# Minibinder design against a Blautia single-stranded DNA-binding protein

The target was the single-stranded DNA-binding protein from unclassified Blautia.

Target sequence: MNKVILMGRLTRDPEVRYTAGEEAKAIARYTLAVDRRFKREGEATADFVSCVAFGRQAEFAEKYFRQGIKILVTGRIQTGSYTNKEGRKMYTTDIVVEEQEFAETKKTEESKPAAGTDCHSAN

Starting binder sequence: GEFTFEFEVKSERSYELAPRLITQLYHAVDDYDPDGKAYLDVEESGNRYRLTIRNASDELAREVRRLAREYRRAQ

The predicted pose of the binder on its target:
């Protein structure tokens, strides 16, 4: 069994590419910042987890995901390696996405700018 | 430079393995070329994939070929 459940925020908009050919398929890459439960002085407060989505999940990410949104991802861990320019073997870990959903309800109106300094609400 | 390699995916298991190769290639490109000059094109026609690396250094091209070879053996 290989199953992961993560909740975190996108660090950037997804990078999405489409395959060429008759049935173009989307491939989306994004990184989630997953807050650590117990924070330690001098350490990062989040884990940065690389995710890759294919097909329908990638299309969903392209349409609806942007930097800063909080999502829930389920998927599987995929490990790999490559040799870097110095000849060192680099080990990689990615989440191959199986399910994606929004993890919070958002109101787009919270970012509505106030034009000028009109403060009509005295309460 | 530029080079291209092709492979064919004929099973559901191979659909899982192809994403693994593509992900490994993206990691290699990101590491070898942080300036973003090299990039990976993926073309799919039916069950055939054609992967093209563009603007790759000789070192990146060698690693890409090595990763592709490992993929073929794992199929």
């Amino acid at each position: 069994m290989n199953k992961v459940i993560l909740m975190g925020r996108l660090t950037r908009d997804p990078e999405v590419r489409y395959t060429a050919g008759e049935e173009a398929k989307a491939i989306a890459r994004y990184t989630l910042a997953v807050d650590r439960r117990f924070k330690r002085e001098g350490e990062a407060t989040a884990d940065f987890v690389s995710c890759v989505a294919f097909g329908r999940q990638a299309e969903f990410a392209e349409k609806y995901f942007r930097q800063g949104i909080k999502i829930l991802v389920t998927g599987r861990i995929q490990t790999g390696s490559y040799t870097n320019k110095e000849g060192r073997k680099m080990y990689t870990t990615d989440i191959v996405v199986e399910e994606q959903e929004f993890a919070e309800t958002k109101k787009t109106e919270e970012s509505k700018p106030a034009a000028g300094t009109d403060c009509h609400s005295a309460n | 430079g530029e080079f291209t390699f092709e492979f064919e995916v004929k099973s559901e298991r191979s659909y899982e393995l192809a994403p693994r190769l593509i992900t490994q290639l993206y990691h290699a490109v990101d590491d070898y070329d942080p300036d973003g000059k090299a990039y990976l094109d993926v073309e799919e026609s039916g069950n055939r994939y054609r992967l093209t690396i563009r603007n790759a250094s000789d070192e990146l091209a060698r690693e890409v070929r090595r990763l592709a070879r490992e993929y073929r053996r794992a199929q």

Every structure and binding outcome described here was computed rather than measured.

Step 1. What the binder mutations A28F+R66Y did to predicted binding was weaken it. In the starting design, A28 on helix 1 rested against target Y82, while R66 on helix 2 only grazed target S81, Y82 and T83. The variant could not be placed on the target with confidence. The added aromatic rings may have crowded this patch, but neither was tested alone. The starting design remained the baseline.

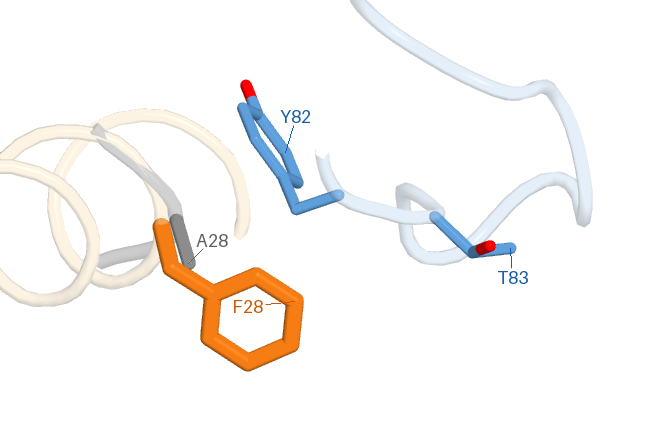
A28F beside target Y82 and T83, with the old side chain in gray, the new one in orange and target residues in blue. The close-ups each come from a single predicted structure, whose polar contacts are dashed; only those that persist from model to model count as bonds in the text.

Step 2. Once L40Q+E44Q was made, the modelled interaction with the target was undermined. Both positions lay on binder strand 2, where L40 had brushed target R17 and E44 had lain against target K25 in a salt bridge. Glutamine would remove that charge pairing at position 44 and make position 40 polar. With no reliable model of the complex, the cause stayed open, and both mutations were dropped.

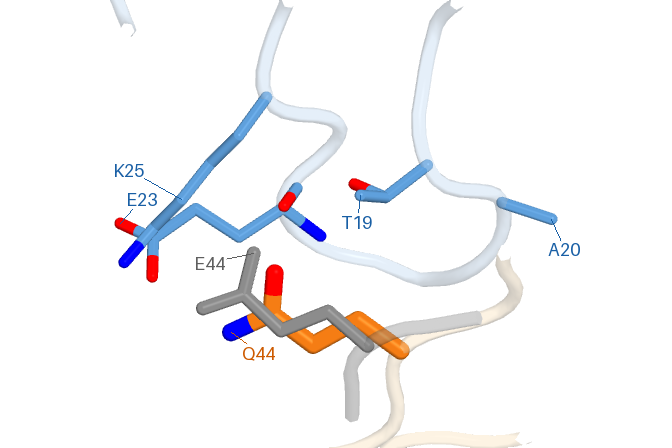
E44Q with target T19, A20, E23 and K25.

Step 3. Entry note: the D31L+L40Y+L67M variant was predicted to bind less tightly than the baseline. D31 on helix 1 had packed against target Y82 and hydrogen-bonded to it. L40 had made only glancing contact with target R17, as had L67 on helix 2 with target S81 and Y82. A leucine side chain cannot supply the hydrogen bond, which was one possible cost, but the variant's placement was uncertain. It was not kept.

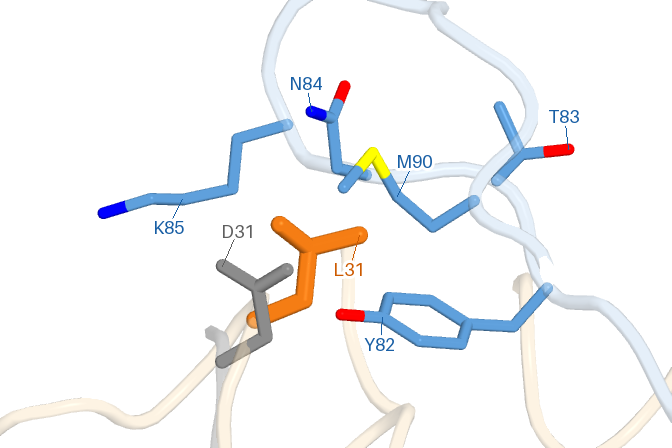
D31L laid onto the earlier design's pose, with target Y82, T83, N84, K85 and M90.

Step 4. The predicted affinity conferred by I22V+Y26D roughly equalled that of the baseline. On helix 1, position 22 grazed target I27 with either side chain. Y26 had leaned on target R17 and R29, and D26 formed salt bridges with both. Meanwhile binder H27 gained a hydrogen bond to target R29, while binder D30 lost its salt bridge to that arginine and sat near the like-charged target E15. Gains and losses may have cancelled, and the baseline was unchanged.

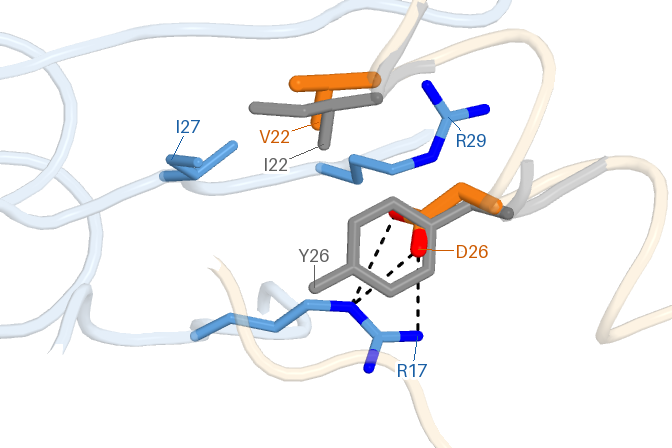
I22V+Y26D with target R17, I27 and R29.

Step 5. Consequence of H27R: weakened binding in the prediction. H27 on helix 1 had nestled against target Y82, T92 and D94, with a hydrogen bond to D94. Although arginine can pair with aspartate, the variant had no dependable binding position. This suggested that a compact ring suited the site better than a long, charged chain, and H27 stayed.

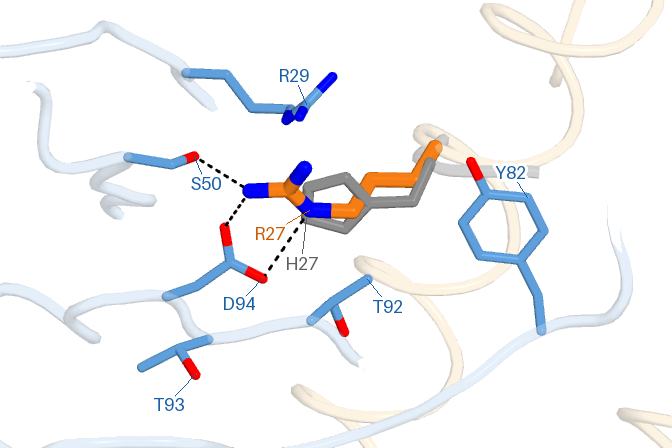
H27R with target R29, Y82, T92 and D94.

Step 6. What D30M did to computed binding was weaken it. D30 on helix 1 had formed a salt bridge with target R29, which neutral methionine cannot do, and no trustworthy complex emerged for the variant. Step 4 had tolerated losing this bridge, but there D26 took it over, so an acidic partner for target R29 may have been what mattered. D30 was retained.

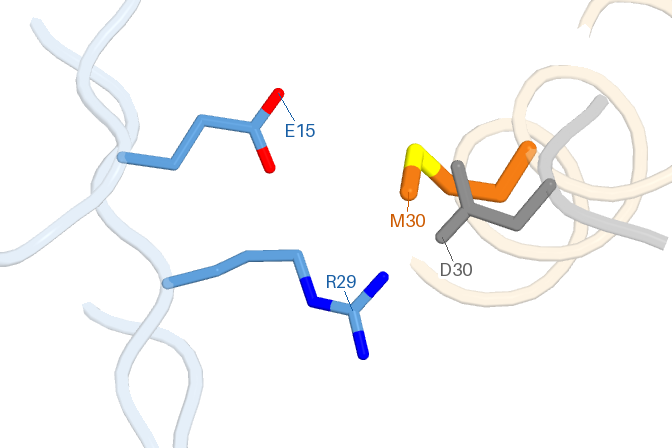
D30M with target E15 and R29.

Step 7. Once T23I+V42I+S45R was made, the predicted interaction was greatly strengthened. T23 on helix 1 had packed against target D94, and the larger, nonpolar I23 also reached target V52 and Q78. On strand 2, I42 kept the packing against target T19 and the backbone pairing with target A20, and added a hydrogen bond from its backbone to T19. Position 45 had no steady contact before or after. Binder Q24 and E63 lost packing against target G80 and Y82, respectively. Better filling of the surface at position 23 was a plausible reason for the gain, though no mutation was isolated. All three entered the baseline.

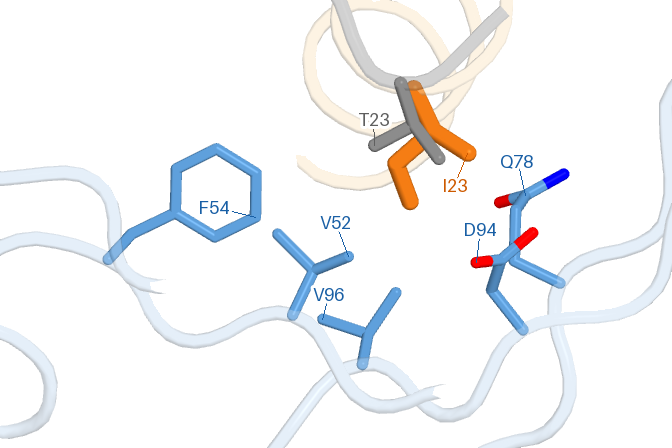
T23I with target V52, F54, Q78, D94 and V96.

Step 8. Entry note: the P19Q+L67Y variant was expected to bind less tightly than the baseline. Q19 on helix 1 kept proline's contact with target F54 and added a hydrogen bond to target R76, while Y67 only skimmed target Y82 and T83. Binder D31 gained contacts with target N84 and K85 but lost its hydrogen bond to target Y82. Binder A28 also lost its packing on that tyrosine, and binder E63 its hydrogen bond to target T83. These disturbances may have outweighed the gains, and the pair was discarded.

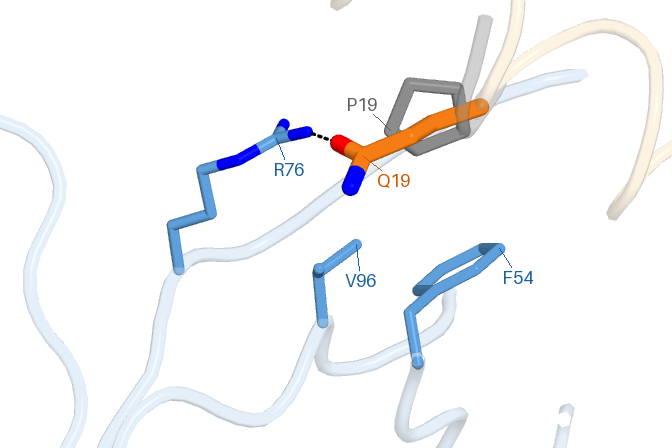
P19Q with target F54, R76 and V96.

Step 9. The computed affinity conferred by E44I exceeded that of the baseline. The packing and salt bridge with target K25 disappeared, and I44 touched target T19 and A20 only lightly. Elsewhere, binder L17 came to rest on target F54. These contacts did not clearly explain the gain, although isoleucine's preference for β-strands may have helped. The salt bridge appeared dispensable, so its loss alone was an unlikely explanation for step 2. E44I was carried forward.

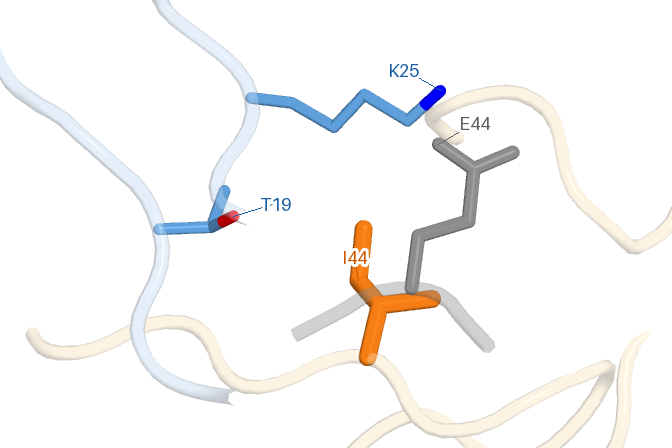
E44I with target T19 and K25.

Step 10. Consequence of Q24M+Y26M: weaker predicted binding. On helix 1, M24 replaced glutamine's hydrogen bond to the backbone of target S81 with packing against target G80, S81 and T92. M26 lay against target I27, R29 and V52, where tyrosine had met target R17 and R29. Binder L17, I23 and A28 lost contact with target F54, Q78 and Y82, respectively. The new packing apparently did not repay these losses, and neither mutation was kept.

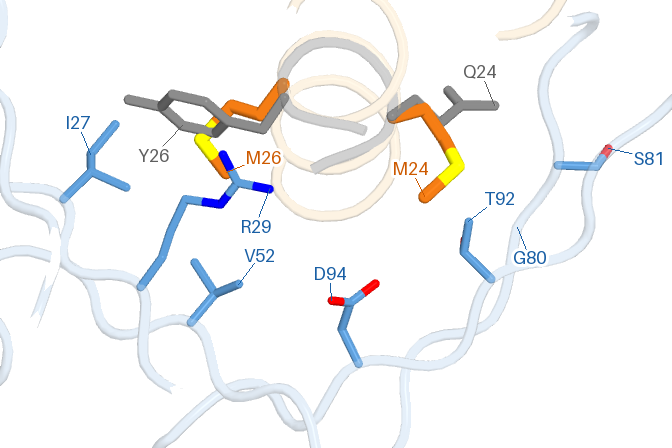
Q24M+Y26M with target I27, R29, V52, G80, S81 and T92.

Step 11. What H27K+D31G did to modelled binding was weaken it severely. The mutations removed the histidine that had hydrogen-bonded to target D94 and the aspartate that had hydrogen-bonded to target Y82, both of which had packed against that tyrosine. The variant found no convincing position on the target. Lysine may have shared arginine's poor fit from step 5, and glycine may also have loosened helix 1. The baseline stood.

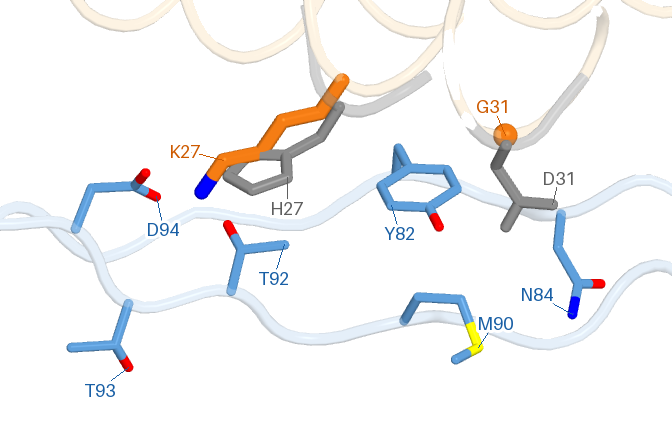
H27K+D31G laid onto the earlier design's pose, with target Y82, N84, T92 and D94.

Step 12. Once Q24M was made on its own, the predicted interaction was undermined. As in step 10, methionine lay against target G80, S81 and T92, the hydrogen bond to the S81 backbone was gone, and binder A28 lost its packing on target Y82. This mutation was therefore harmful even without Y26M, probably because glutamine's amide satisfied a backbone group that methionine could only cover. Q24 stayed.

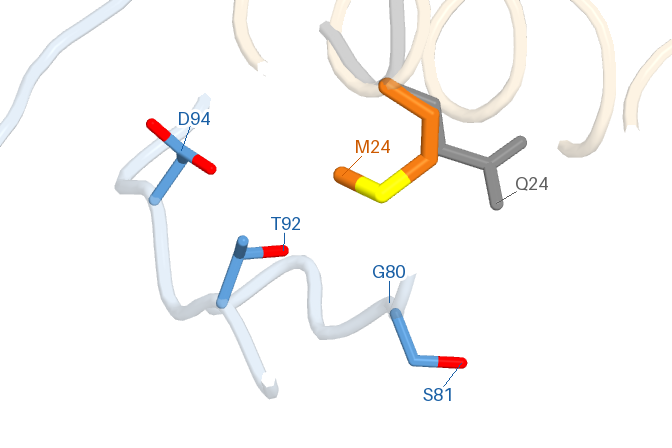
Q24M with target G80, S81, T92 and D94.

Step 13. Entry note: the I22E+I42Y variant was predicted to bind far less tightly than the baseline. I22 had by now packed against target I27 and F54, and E22 kept only F54. Y42 still contacted target T19 but lost the backbone pairing with target A20. Binder I23 gained contact with target F54 as binder L17 lost it, binder L67 left target Y82, and binder D30 sat near the acidic target E15. A charge on a hydrophobic patch and poorer strand pairing were both plausible causes. Both mutations were dropped.

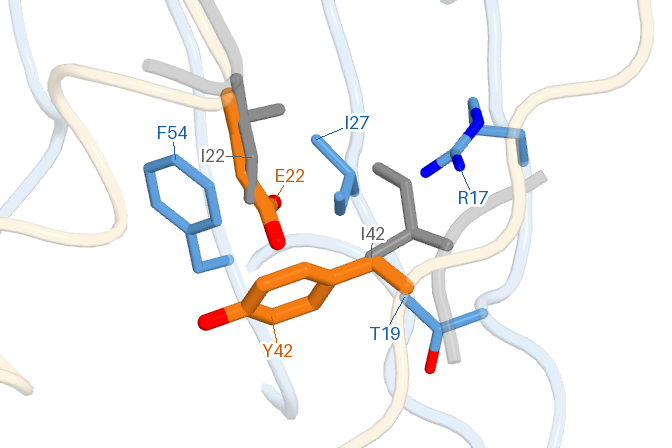
I22E+I42Y with target R17, T19, I27 and F54.

Step 14. The modelled affinity conferred by A28L+D31E trailed that of the baseline. Despite its size, L28 hardly reached target Y82, where alanine had packed. The longer E31 lay against target Y82, N84 and K85, and its hydrogen bond went to the K85 backbone instead of Y82. Binder Q24 lost its bond to target S81, and binder Y32 its packing on target T83 and N84. The larger side chains may have shifted helix 1 against this strand, and they were not kept.

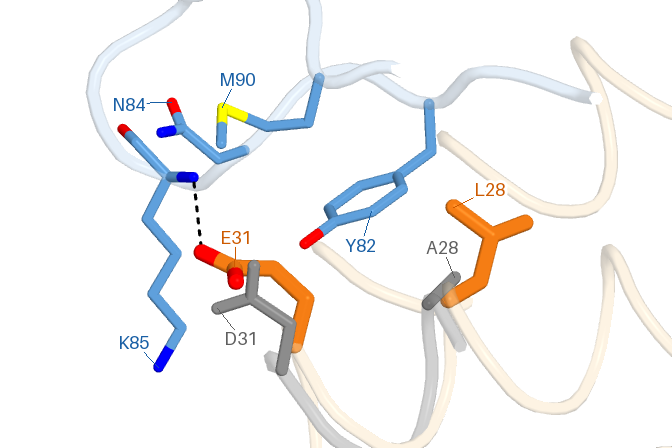
A28L+D31E with target Y82, N84, K85 and M90.

Step 15. Consequence of Y32E+E63T: greatly weakened binding in the prediction. Y32 on helix 1 had stretched along target T83, N84 and K85, hydrogen-bonding to the backbone of T83 and N84. E63 on helix 2 had also packed against target T83 and bonded to its backbone. The variant could not be positioned reliably. Losing the ring at 32 and the reach at 63 may have released this strand, but their shares were unknown. The baseline was unchanged.

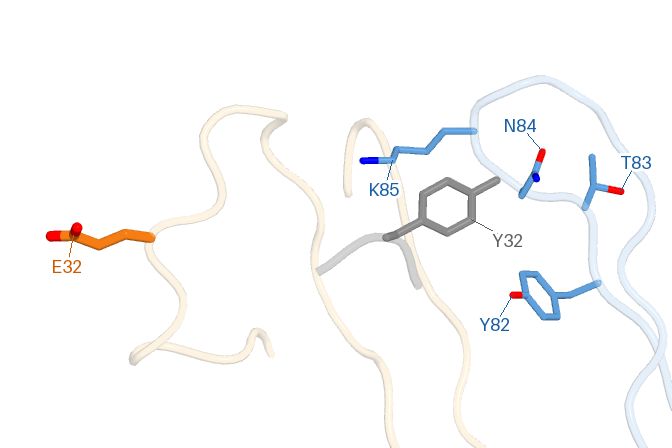
Y32E laid onto the earlier design's pose, with target Y82, T83, N84 and K85.

Step 16. What R20H+H27K+P34D did to predicted binding was weaken it sharply. R20 on helix 1 had rested on target Q78, H27 had occupied its site among target Y82, T92 and D94, and loop residue P34 had made no lasting contact. The modelled complex was too uncertain to show new contacts. H27K was a likely contributor, since every variant replacing this histidine had fared worse, but it was not isolated. The variant was discarded.

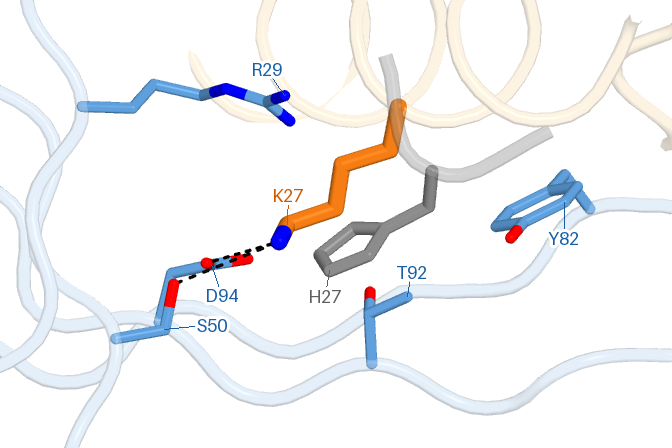
H27K with target R29, S50, Y82, T92 and D94.

Step 17. Once P19E+P34D was made, the computed interaction was strengthened. E19 kept the packing against target F54 and formed a salt bridge with target R76, while D34 formed one with target K85. On strand 2, binder I44 gained backbone pairing with target A20 and E22, and binder R45 met target G21. Binder L17, I23 and Y26 lost contact with target F54, Q78 and R17, respectively. Charge pairing near both ends of helix 1 probably helped, though neither mutation could be credited alone. Both joined the baseline.

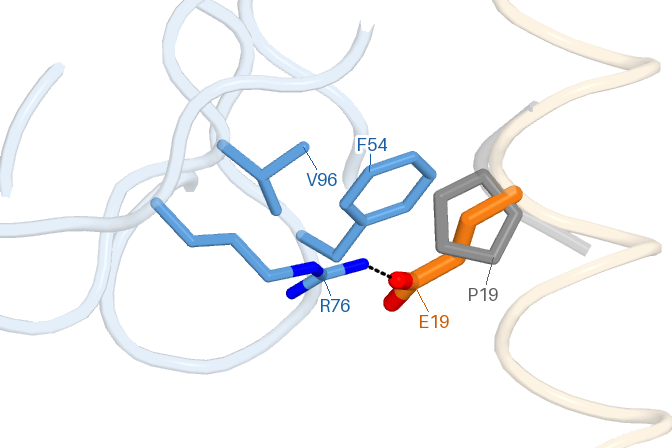
P19E with target F54, R76 and V96.

Step 18. Entry note: the Y26E variant was predicted to bind about as tightly as the baseline. E26 kept tyrosine's packing against target R29 and formed salt bridges with target R17 and R29. Binder E16 gained contact with target R76, and the backbone of binder L40 bonded to target R17. As in step 4, binder D30 lost its bridge to target R29, suggesting that the acids competed for the same arginine. Y26 was retained.

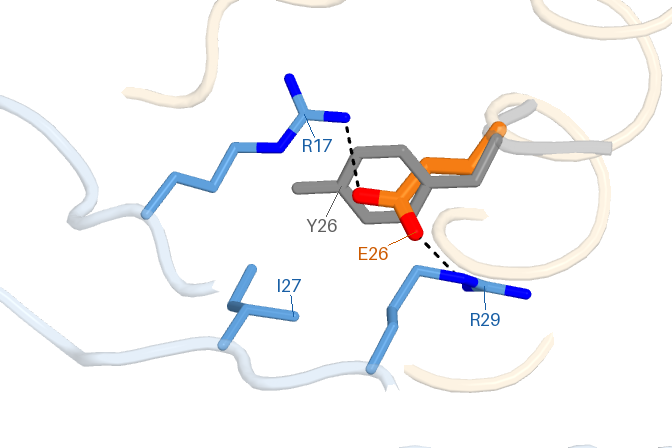
Y26E with target R17, I27 and R29.

The best design was the baseline set in step 17, carrying P19E+T23I+P34D+V42I+E44I+S45R. It was predicted to bind far better than the starting design, and its interface was modelled with confidence.

Final binder sequence: GEFTFEFEVKSERSYELAERLIIQLYHAVDDYDDDGKAYLDIEIRGNRYRLTIRNASDELAREVRRLAREYRRAQ

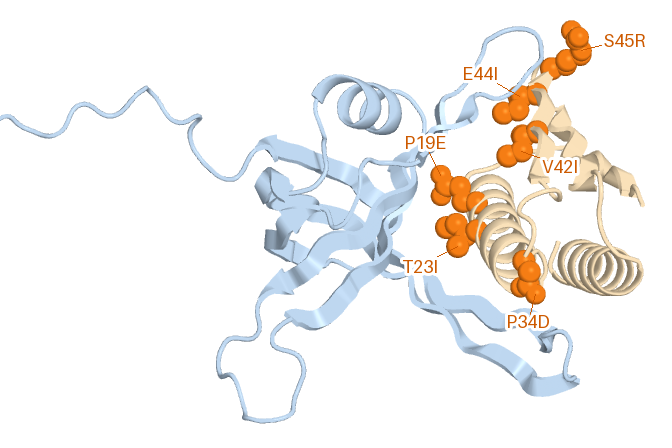
The whole final complex, with the target in pale blue, the binder in pale orange and side chains that differ from the start as orange spheres.

The predictions favored an interface carried mainly by binder helix 1, with nonpolar side chains at 22 and 23 over the target's V52 and F54 patch. Along the target surface around S81 to K85, T92 and D94, they favored the original binder residues: an amide at 24, histidine at 27, a small side chain at 28, aspartate at 31 and tyrosine at 32, supported by E63 from helix 2. Single mutations backed the preferences at 24 and 27, while the others were inferred from combined changes.

The models also favored acidic binder residues at 19, 30 and 34, facing target R76, R29 and K85, respectively. Position 26 accepted tyrosine or an acid about equally. On strand 2, they favored β-branched side chains at 42 and 44, with the backbone paired to the target loop at A20 and E22.

The changes to avoid, by these predictions, were long basic side chains at 27 and methionine at 24 or 30. On the less direct evidence of combined mutations, so were extra bulk at 28, a charge at 22, an aromatic ring at 42, and replacement of binder D31, Y32 or E63.